Designing an antibody Fv against an HTH cro/C1-type protein

The target was an HTH cro/C1-type domain-containing protein, named for its helix-turn-helix fold. The site spanned two stretches of helix and adjoining loop, combining charged side chains, exposed backbone and a small hydrophobic patch.

Target sequence: MSPAENDDELTGIHCRLDELLSERGMTLTQLSALVGVSIVNLSVLKNDRARAIRYSTLRAICEALQCEVGDLLVLAR

Starting antibody Fv: VH: QVQLVQSGAEVKKPGASVKVSCKAFGYTFSRSYLHWVRQAPGQGLEWVGWIHTVAGFTNYAQKFQGRVTMTRDTSISTAYMELSRLRSDDTAVYYCARLKLGRRGDTIWGQGTMVTVSS VL: DIQMTQSPSSVSASVGDRVTIACRASESIGDLLNWYQQRPGKAPQLLIYAADKLESGVPSRFSGSGSGTDFTLTINSLQPEDFATYYCQQNKKFPITFGGGTKLEIK

Predicted complex (target, then binder):
Amino acid sequence: MSPAENDDELTGIHCRLDELLSERGMTLTQLSALVGVSIVNLSVLKNDRARAIRYSTLRAICEALQCEVGDLLVLAR
Amino acid sequence: QVQLVQSGAEVKKPGASVKVSCKAFGYTFSRSYLHWVRQAPGQGLEWVGWIHTVAGFTNYAQKFQGRVTMTRDTSISTAYMELSRLRSDDTAVYYCARLKLGRRGDTIWGQGTMVTVSS
Amino acid sequence: DIQMTQSPSSVSASVGDRVTIACRASESIGDLLNWYQQRPGKAPQLLIYAADKLESGVPSRFSGSGSGTDFTLTINSLQPEDFATYYCQQNKKFPITFGGGTKLEIK
Repeated sequence: MSPAENDDELTGIHCRLDELLSERGMTLTQLSALVGVSIVNLSVLKNDRARAIRYSTLRAICEALQCEVGDLLVLAR
Repeated sequence: QVQLVQSGAEVKKPGASVKVSCKAFGYTFSRSYLHWVRQAPGQGLEWVGWIHTVAGFTNYAQKFQGRVTMTRDTSISTAYMELSRLRSDDTAVYYCARLKLGRRGDTIWGQGTMVTVSS
Repeated sequence: DIQMTQSPSSVSASVGDRVTIACRASESIGDLLNWYQQRPGKAPQLLIYAADKLESGVPSRFSGSGSGTDFTLTINSLQPEDFATYYCQQNKKFPITFGGGTKLEIK
């Protein structure tokens, strides 16, 4: 099984990372530096391809973006 | 128990610079955003920008780009705002504040620093 | 930038009166609206966040309502300490923007 070939599998969760970065005037690179997560891993999250996220990572992202978990992650339609 | 304490009033001539300090007490200075907001006499509130106290990232309102510099010294829990090339319409009370975006309360404001720019 | 329009700019009222102050955003901000009270010579103090939630220690005679673009602050049964200037502030995105203020004066 290739992860790249199976990126059409929907998790049912949409990440609002792009919107929040824009609202906060923050780049993905700045967020990466603040939370200690690679730009590659943040991009996976941003594009709705993450299958899991550690609670510590989730907390760090929400602290940096000044948001709640439910502002960041929503159910996809 | 949480306080932001600012430096004293300043009187400056046009063309000079001013640097206002804001010291935090009773909370963790790290991992927070500190905002600067000013208020000209008899006028409303105007956001100047923010600094992330650990990373040093800054975000300035367009109006102040190129004239404002925000810095901090985490070892003494102090943030600074420097405004250069002062003009008379920069006369205002300058506040530092811990503000949070979103559905959050619990804001903290400094007492304000009057900066007067006059010939 | 999100422009905040506040009305009226001033109100004359008596102790015991009910006062309503309006605030309009130039685009939808959901419920992300704060209200501040500012007394002369003092820093602003948060009264209401998230449009309708009272900050700790704020008397229940203050209330907020609205969502989207139209918001109100209501003060029931004015007290002498309520004569101040009131500001709304959108809390959705940078740059943070404030309404022009409403000065509440004793009649």

Binder residues carry H: or L: for the heavy or light chain, and target residues have no prefix. Numbering is sequential along each chain. All structures were predicted, and every effect came from comparing computed assessments of the interface, not from measurement.

The first step combined H:Y33→H with L:K93→Q. The tyrosine had hydrogen-bonded to the A64 backbone and rested on Q66, while the lysine lay against E23. The pair was expected to hurt badly, and no reliable complex emerged. Histidine may have been too short to reach that backbone.

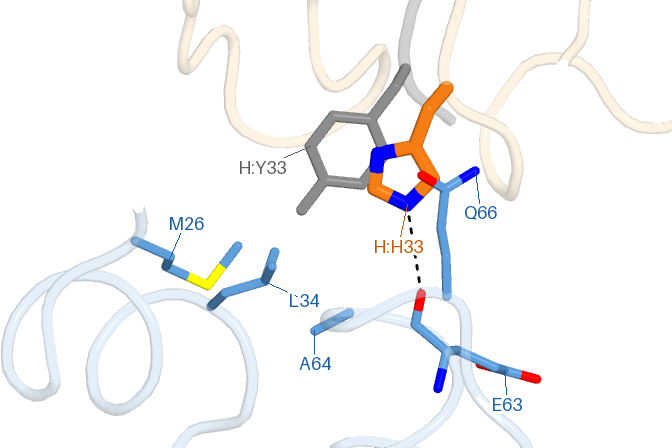
H:Y33→H near A64 and Q66, with the old side chain gray, the new one orange and target residues blue. The close-ups each come from a single predicted structure, whose polar contacts are dashed; the text counts only contacts that most of the models share.

Step two, again from the starting design, made H:Y33→N and H:R104→K. Near the tyrosine's contacts with A64 and Q66, the arginine had bonded to the C67 backbone and formed a salt bridge with E68. These substitutions were expected to hurt greatly, leaving the binder's placement uncertain. Lysine kept the charge, so lost reach or hydrogen-bond geometry at either position seemed a likelier cause.

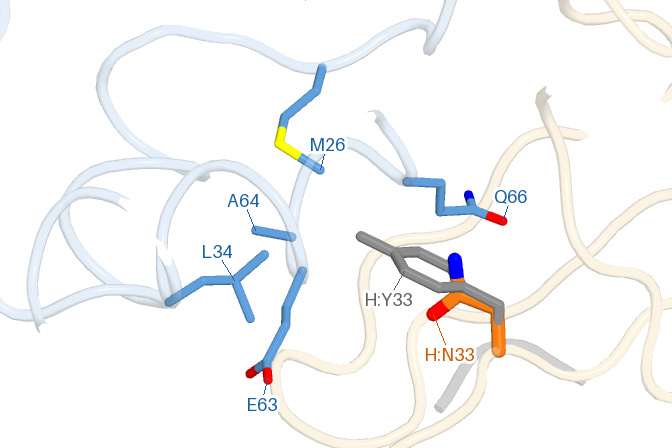
H:Y33→N laid onto the earlier design's pose, near M26, A64 and Q66.

Next came H:W50→D and H:F57→M. The tryptophan had only grazed R24, and the phenylalanine had covered Q30 and L34. Little difference was expected, so the starting design stayed. H:M57 lay against M26 and L34, H:D50 and H:H35 hydrogen-bonded to Q66, and H:L101 lost its R24 contact and its backbone bond to Q66. Gains and losses apparently cancelled.

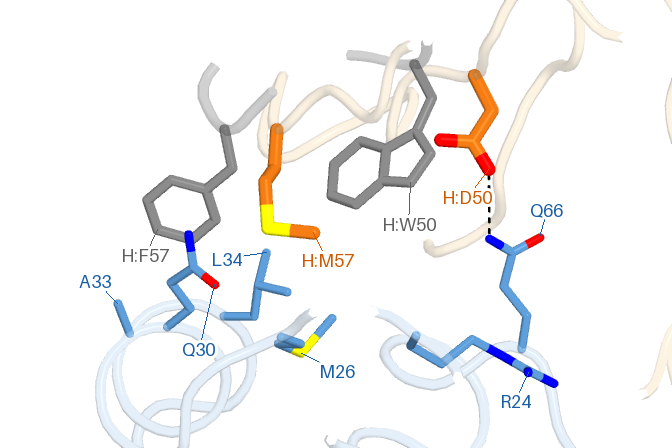
H:F57→M and H:W50→D among R24, M26, Q30, L34 and Q66.

Step four introduced H:L101→K and H:R104→K. The leucine had leaned on R24 and bonded through its backbone to Q66, while the arginine held C67 and E68. This was expected to hurt severely. No trustworthy pose remained, but a positive charge beside R24 plausibly brought repulsion.

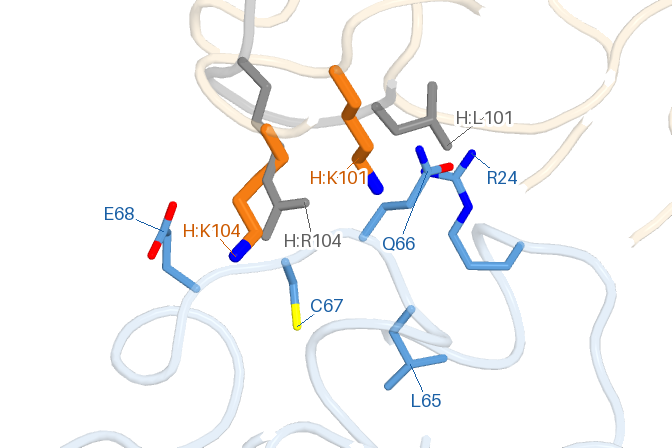
H:L101→K and H:R104→K with R24, Q66, C67 and E68.

In step five, H:F57→Q replaced the ring on Q30 and L34, and H:R104→M replaced the partner of C67 and E68. The combination was expected to hurt a great deal and could not be placed reliably. Glutamine probably suited L34 poorly, and methionine offered no comparable polar bond to E68.

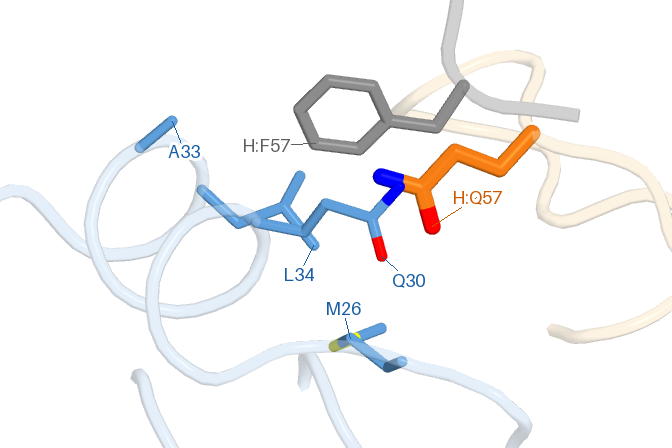
H:F57→Q beside Q30, A33 and L34.

Step six paired H:L101→F, where leucine met R24 and Q66, with L:K93→R, where lysine met E23. Together they were expected to help, and this became the best design so far. H:F101 kept the backbone bond and lay against both R24 and Q66, while L:R93 stayed on E23. H:R104 also gained contact with Q66, and L:F94 with G25. The broader ring may have filled the space better, though neither substitution was tested alone.

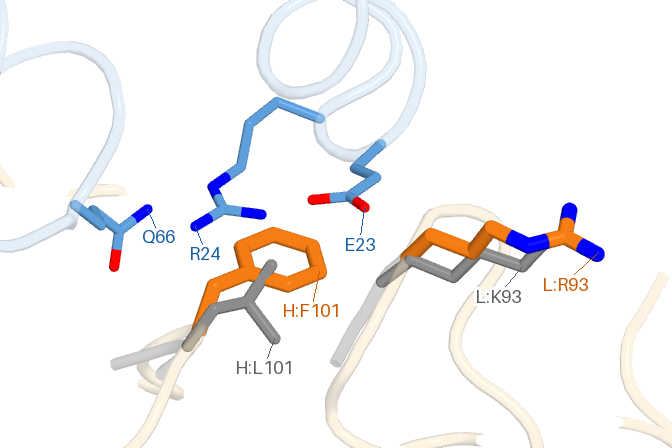
H:L101→F and L:K93→R with E23, R24 and Q66.

On that background, step seven made H:Y33→D and H:R104→Y. The tyrosine had touched M26, Q66 and the A64 backbone, and the arginine Q66, C67 and E68. The change was expected to hurt heavily, with no dependable pose. A short, charged aspartate seemed a poor substitute for a ring against M26.

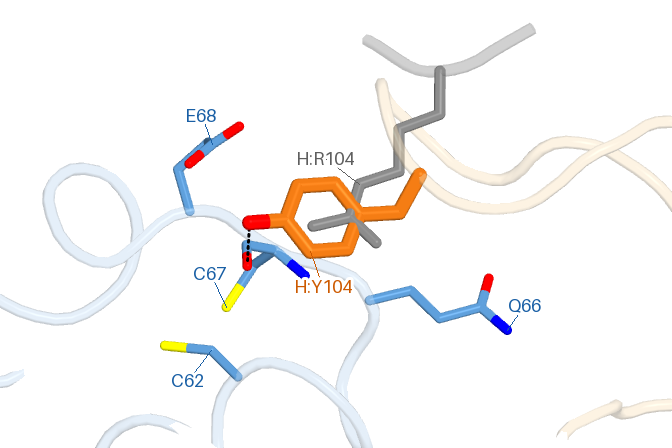
H:R104→Y near Q66, C67 and E68.

Step eight brought H:R31→H and H:F57→W. In the best design so far, the arginine formed a salt bridge with E63, and the phenylalanine spanned Q30, A33 and L34. Replacing them was expected to hurt substantially, and the complex became uncertain. Either the lost charge or tryptophan's bulk could have been responsible.

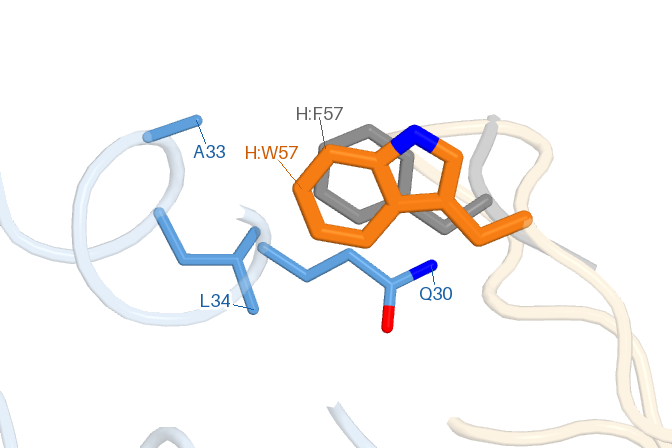
H:F57→W beside Q30, A33 and L34.

Then came H:G102→D and H:R103→E, at a glycine that brushed R24 and an arginine paired with D71. The two acids were expected to hurt sharply. There was no credible pose to inspect, but the loop was probably repelled by the acidic E68 and D71.

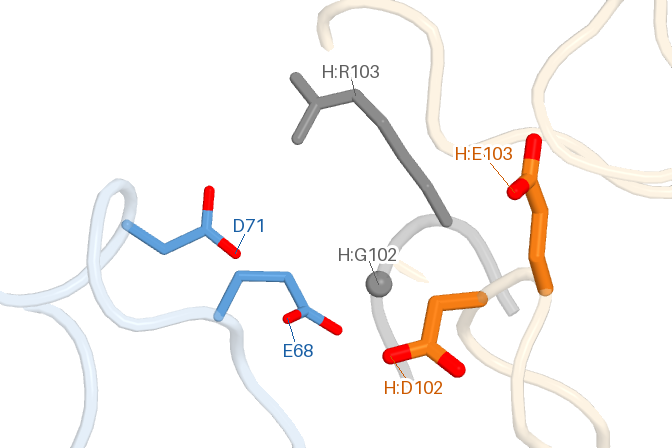
H:G102→D and H:R103→E laid onto the earlier design's pose, near E68 and D71.

Step ten joined H:H52→Y to H:R104→Y. The histidine had rested on L34, and the arginine had engaged Q66, C67 and E68. This pairing was expected to help, and both substitutions were carried forward. H:Y52 stayed on L34, while H:Y104 lay along Q66, C67 and E68, hydrogen-bonding to the backbone and side chain of E68. H:W50 gained a bond to the R24 backbone, although H:F101 no longer lay against Q66. The salt bridge was evidently replaceable, which pointed to H:Y33→D as the likely trouble in step seven.

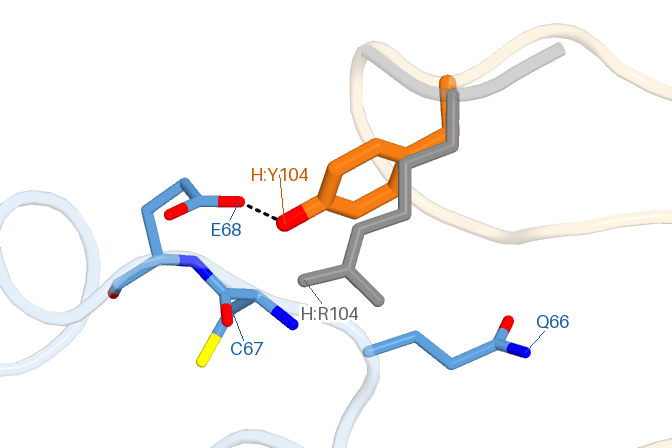
H:R104→Y alongside Q66, C67 and E68.

Step eleven tried H:F57→L and H:G102→N. The ring had covered Q30 and L34, while the glycine scarcely reached R24 and Q66. The result was expected to hurt considerably. H:N102 bonded to D71, but H:L57 missed L34, and H:W50 and H:N59 lost their bonds to the backbone of R24 and G25. One new bond apparently could not repay those losses.

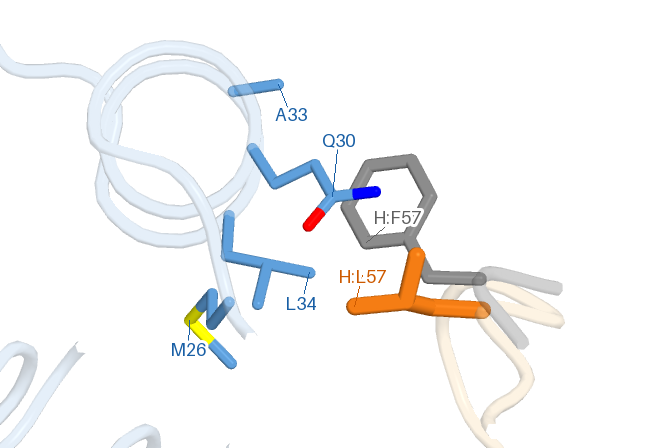
H:F57→L near M26, Q30 and L34.

In step twelve, the substitutions were H:K100→F and L:F94→V. The lysine had lain against Q66, and the phenylalanine against R24 and G25, its backbone bonded to that of E23. They were expected to help and entered the best design so far. H:F100 still touched Q66, and L:V94 kept the backbone bond and R24 but not G25. H:Y104 also lost its packing against E68, so the contacts did not explain the gain.

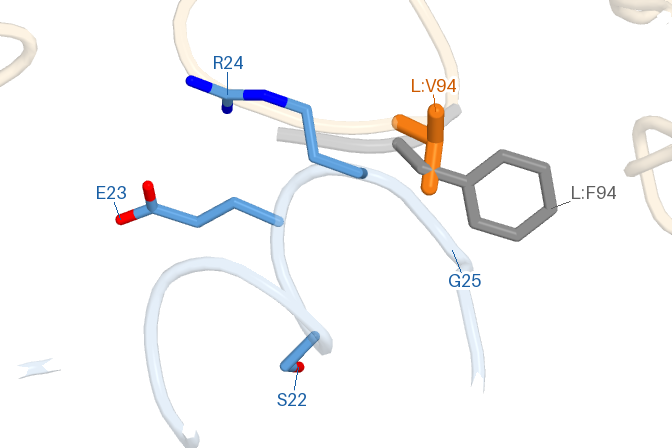
L:F94→V beside E23, R24 and G25.

Step thirteen made H:Y33→K and L:R93→W, replacing the tyrosine on M26, A64 and Q66 and the arginine on E23. Doing so was expected to hurt badly, and no convincing arrangement emerged. Every replacement of H:Y33 had gone this way, suggesting that its ring and hydroxyl mattered, although each came with a second substitution.

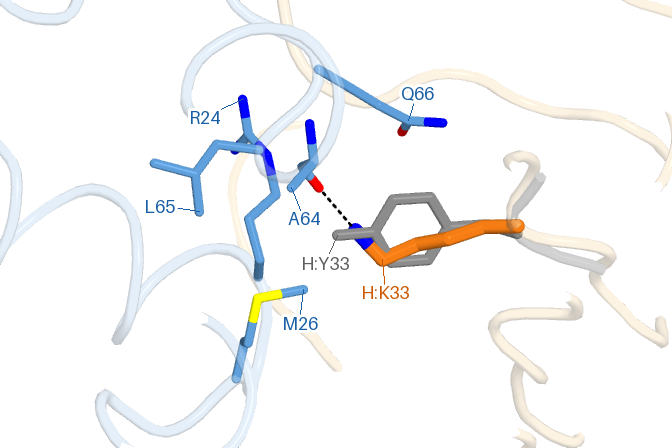
H:Y33→K among M26, A64 and Q66.

Step fourteen combined H:N59→D with H:F101→V. The asparagine had bonded to the G25 backbone, and the phenylalanine had rested on R24 with a backbone bond to Q66. These were expected to hurt greatly. H:D59 hardly reached G25, the H:V101 backbone bonded to R24 instead of Q66, and H:W50 lost its bond to R24. Aspartate lacks asparagine's side-chain hydrogen-bond donor, which probably explained the loss at G25.

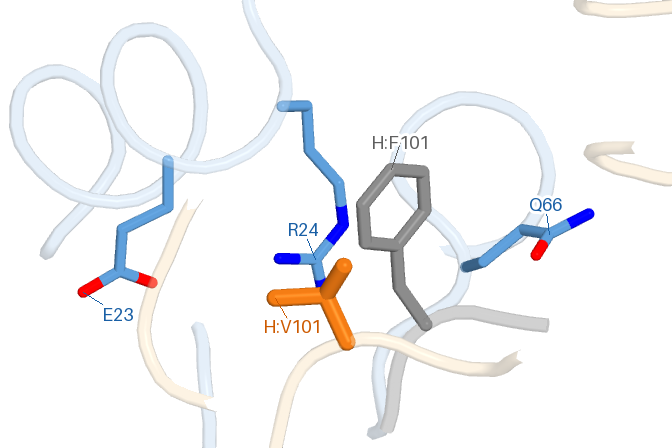
H:F101→V near E23, R24 and Q66.

H:F100→H and L:V94→I followed, where phenylalanine touched Q66 and valine met E23 and R24. They were expected neither to help nor to hurt, and were not kept. H:H100 hydrogen-bonded to Q66, and L:I94 added contact with G25 as H:N59 lost its packing there. Both positions seemed to tolerate some variety.

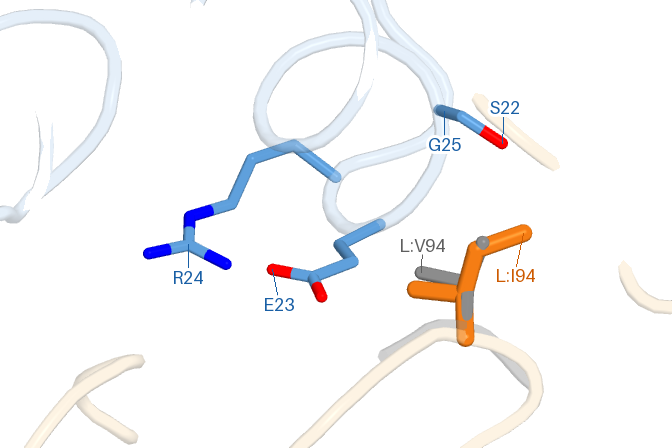
L:V94→I beside E23, R24 and G25.

Step sixteen made H:F101→Y, at the ring on R24, and H:Y104→P, at the tyrosine bonded to E68. The pair was expected to hurt severely. H:Y101 touched R24 and Q66 but lost its backbone bond, H:P104 made no lasting contact, and H:R103 switched from D71 to E68. Proline's rigid backbone may have reshaped the loop.

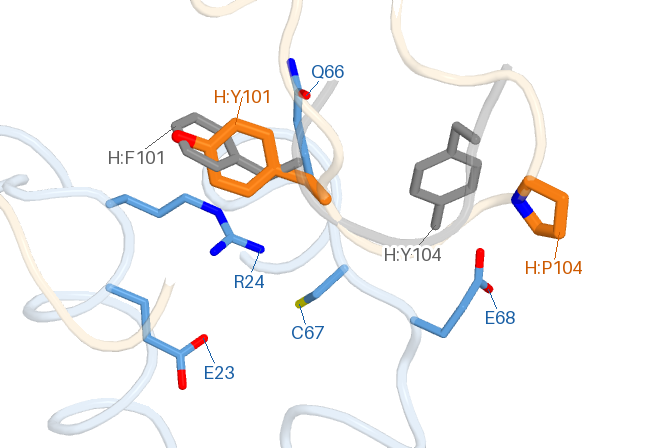
H:F101→Y and H:Y104→P with R24, Q66 and E68.

Step seventeen paired H:A55→I with H:F101→A. The alanine had just skimmed L34, while the phenylalanine engaged R24 and Q66. This was expected to hurt a great deal. H:I55 settled on L34 and H:A101 kept both contacts, but H:F57 lost L34 and H:F100 lost Q66. Isoleucine may have displaced the neighbouring ring, and alanine offered R24 much less surface.

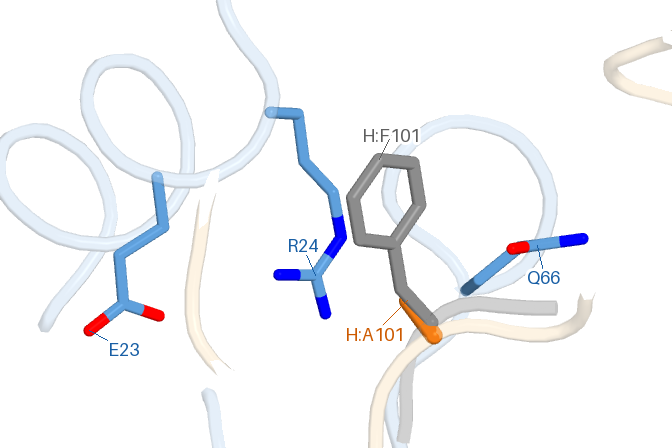
H:F101→A near E23, R24 and Q66.

The best design overall came from step twelve. It carried H:H52→Y, H:K100→F, H:L101→F, H:R104→Y, L:K93→R and L:F94→V, which together were expected to help greatly relative to the start, and its interface was predicted with confidence.

Final sequence: VH: QVQLVQSGAEVKKPGASVKVSCKAFGYTFSRSYLHWVRQAPGQGLEWVGWIYTVAGFTNYAQKFQGRVTMTRDTSISTAYMELSRLRSDDTAVYYCARLFFGRYGDTIWGQGTMVTVSS VL: DIQMTQSPSSVSASVGDRVTIACRASESIGDLLNWYQQRPGKAPQLLIYAADKLESGVPSRFSGSGSGTDFTLTINSLQPEDFATYYCQQNKRVPITFGGGTKLEIK

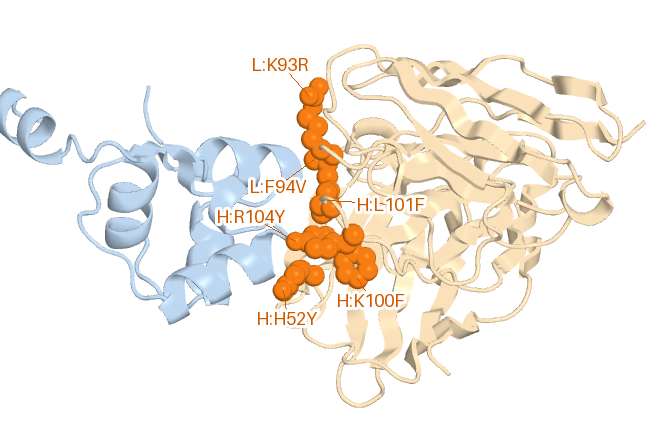
The whole final complex, with the target pale blue, the binder pale orange and side chains that differ from the start as orange spheres.

Against this target, the predictions favored aromatic side chains around R24 and Q66, supported by hydrogen bonds to exposed target backbone. That meant H:Y33 reaching A64, H:F101 and H:W50 on R24, H:F100 on Q66, and the H:N59 amide on G25. They also favored H:Y52 and H:F57 over hydrophobic L34. The acidic residues were met by a hydrogen bond from H:Y104 to E68 and by positive side chains, H:R103 at D71 and L:K92 and L:R93 at E23. Position L:94 bonded through its backbone and accepted several hydrophobic side chains.

Because substitutions came in pairs, the individual preferences remained inferences. With that caution, the predictions argued against replacing H:Y33, placing a small or positive residue at H:101, putting proline at H:104, adding acids at H:59, H:102 or H:103, and losing the contact between H:57 and L34.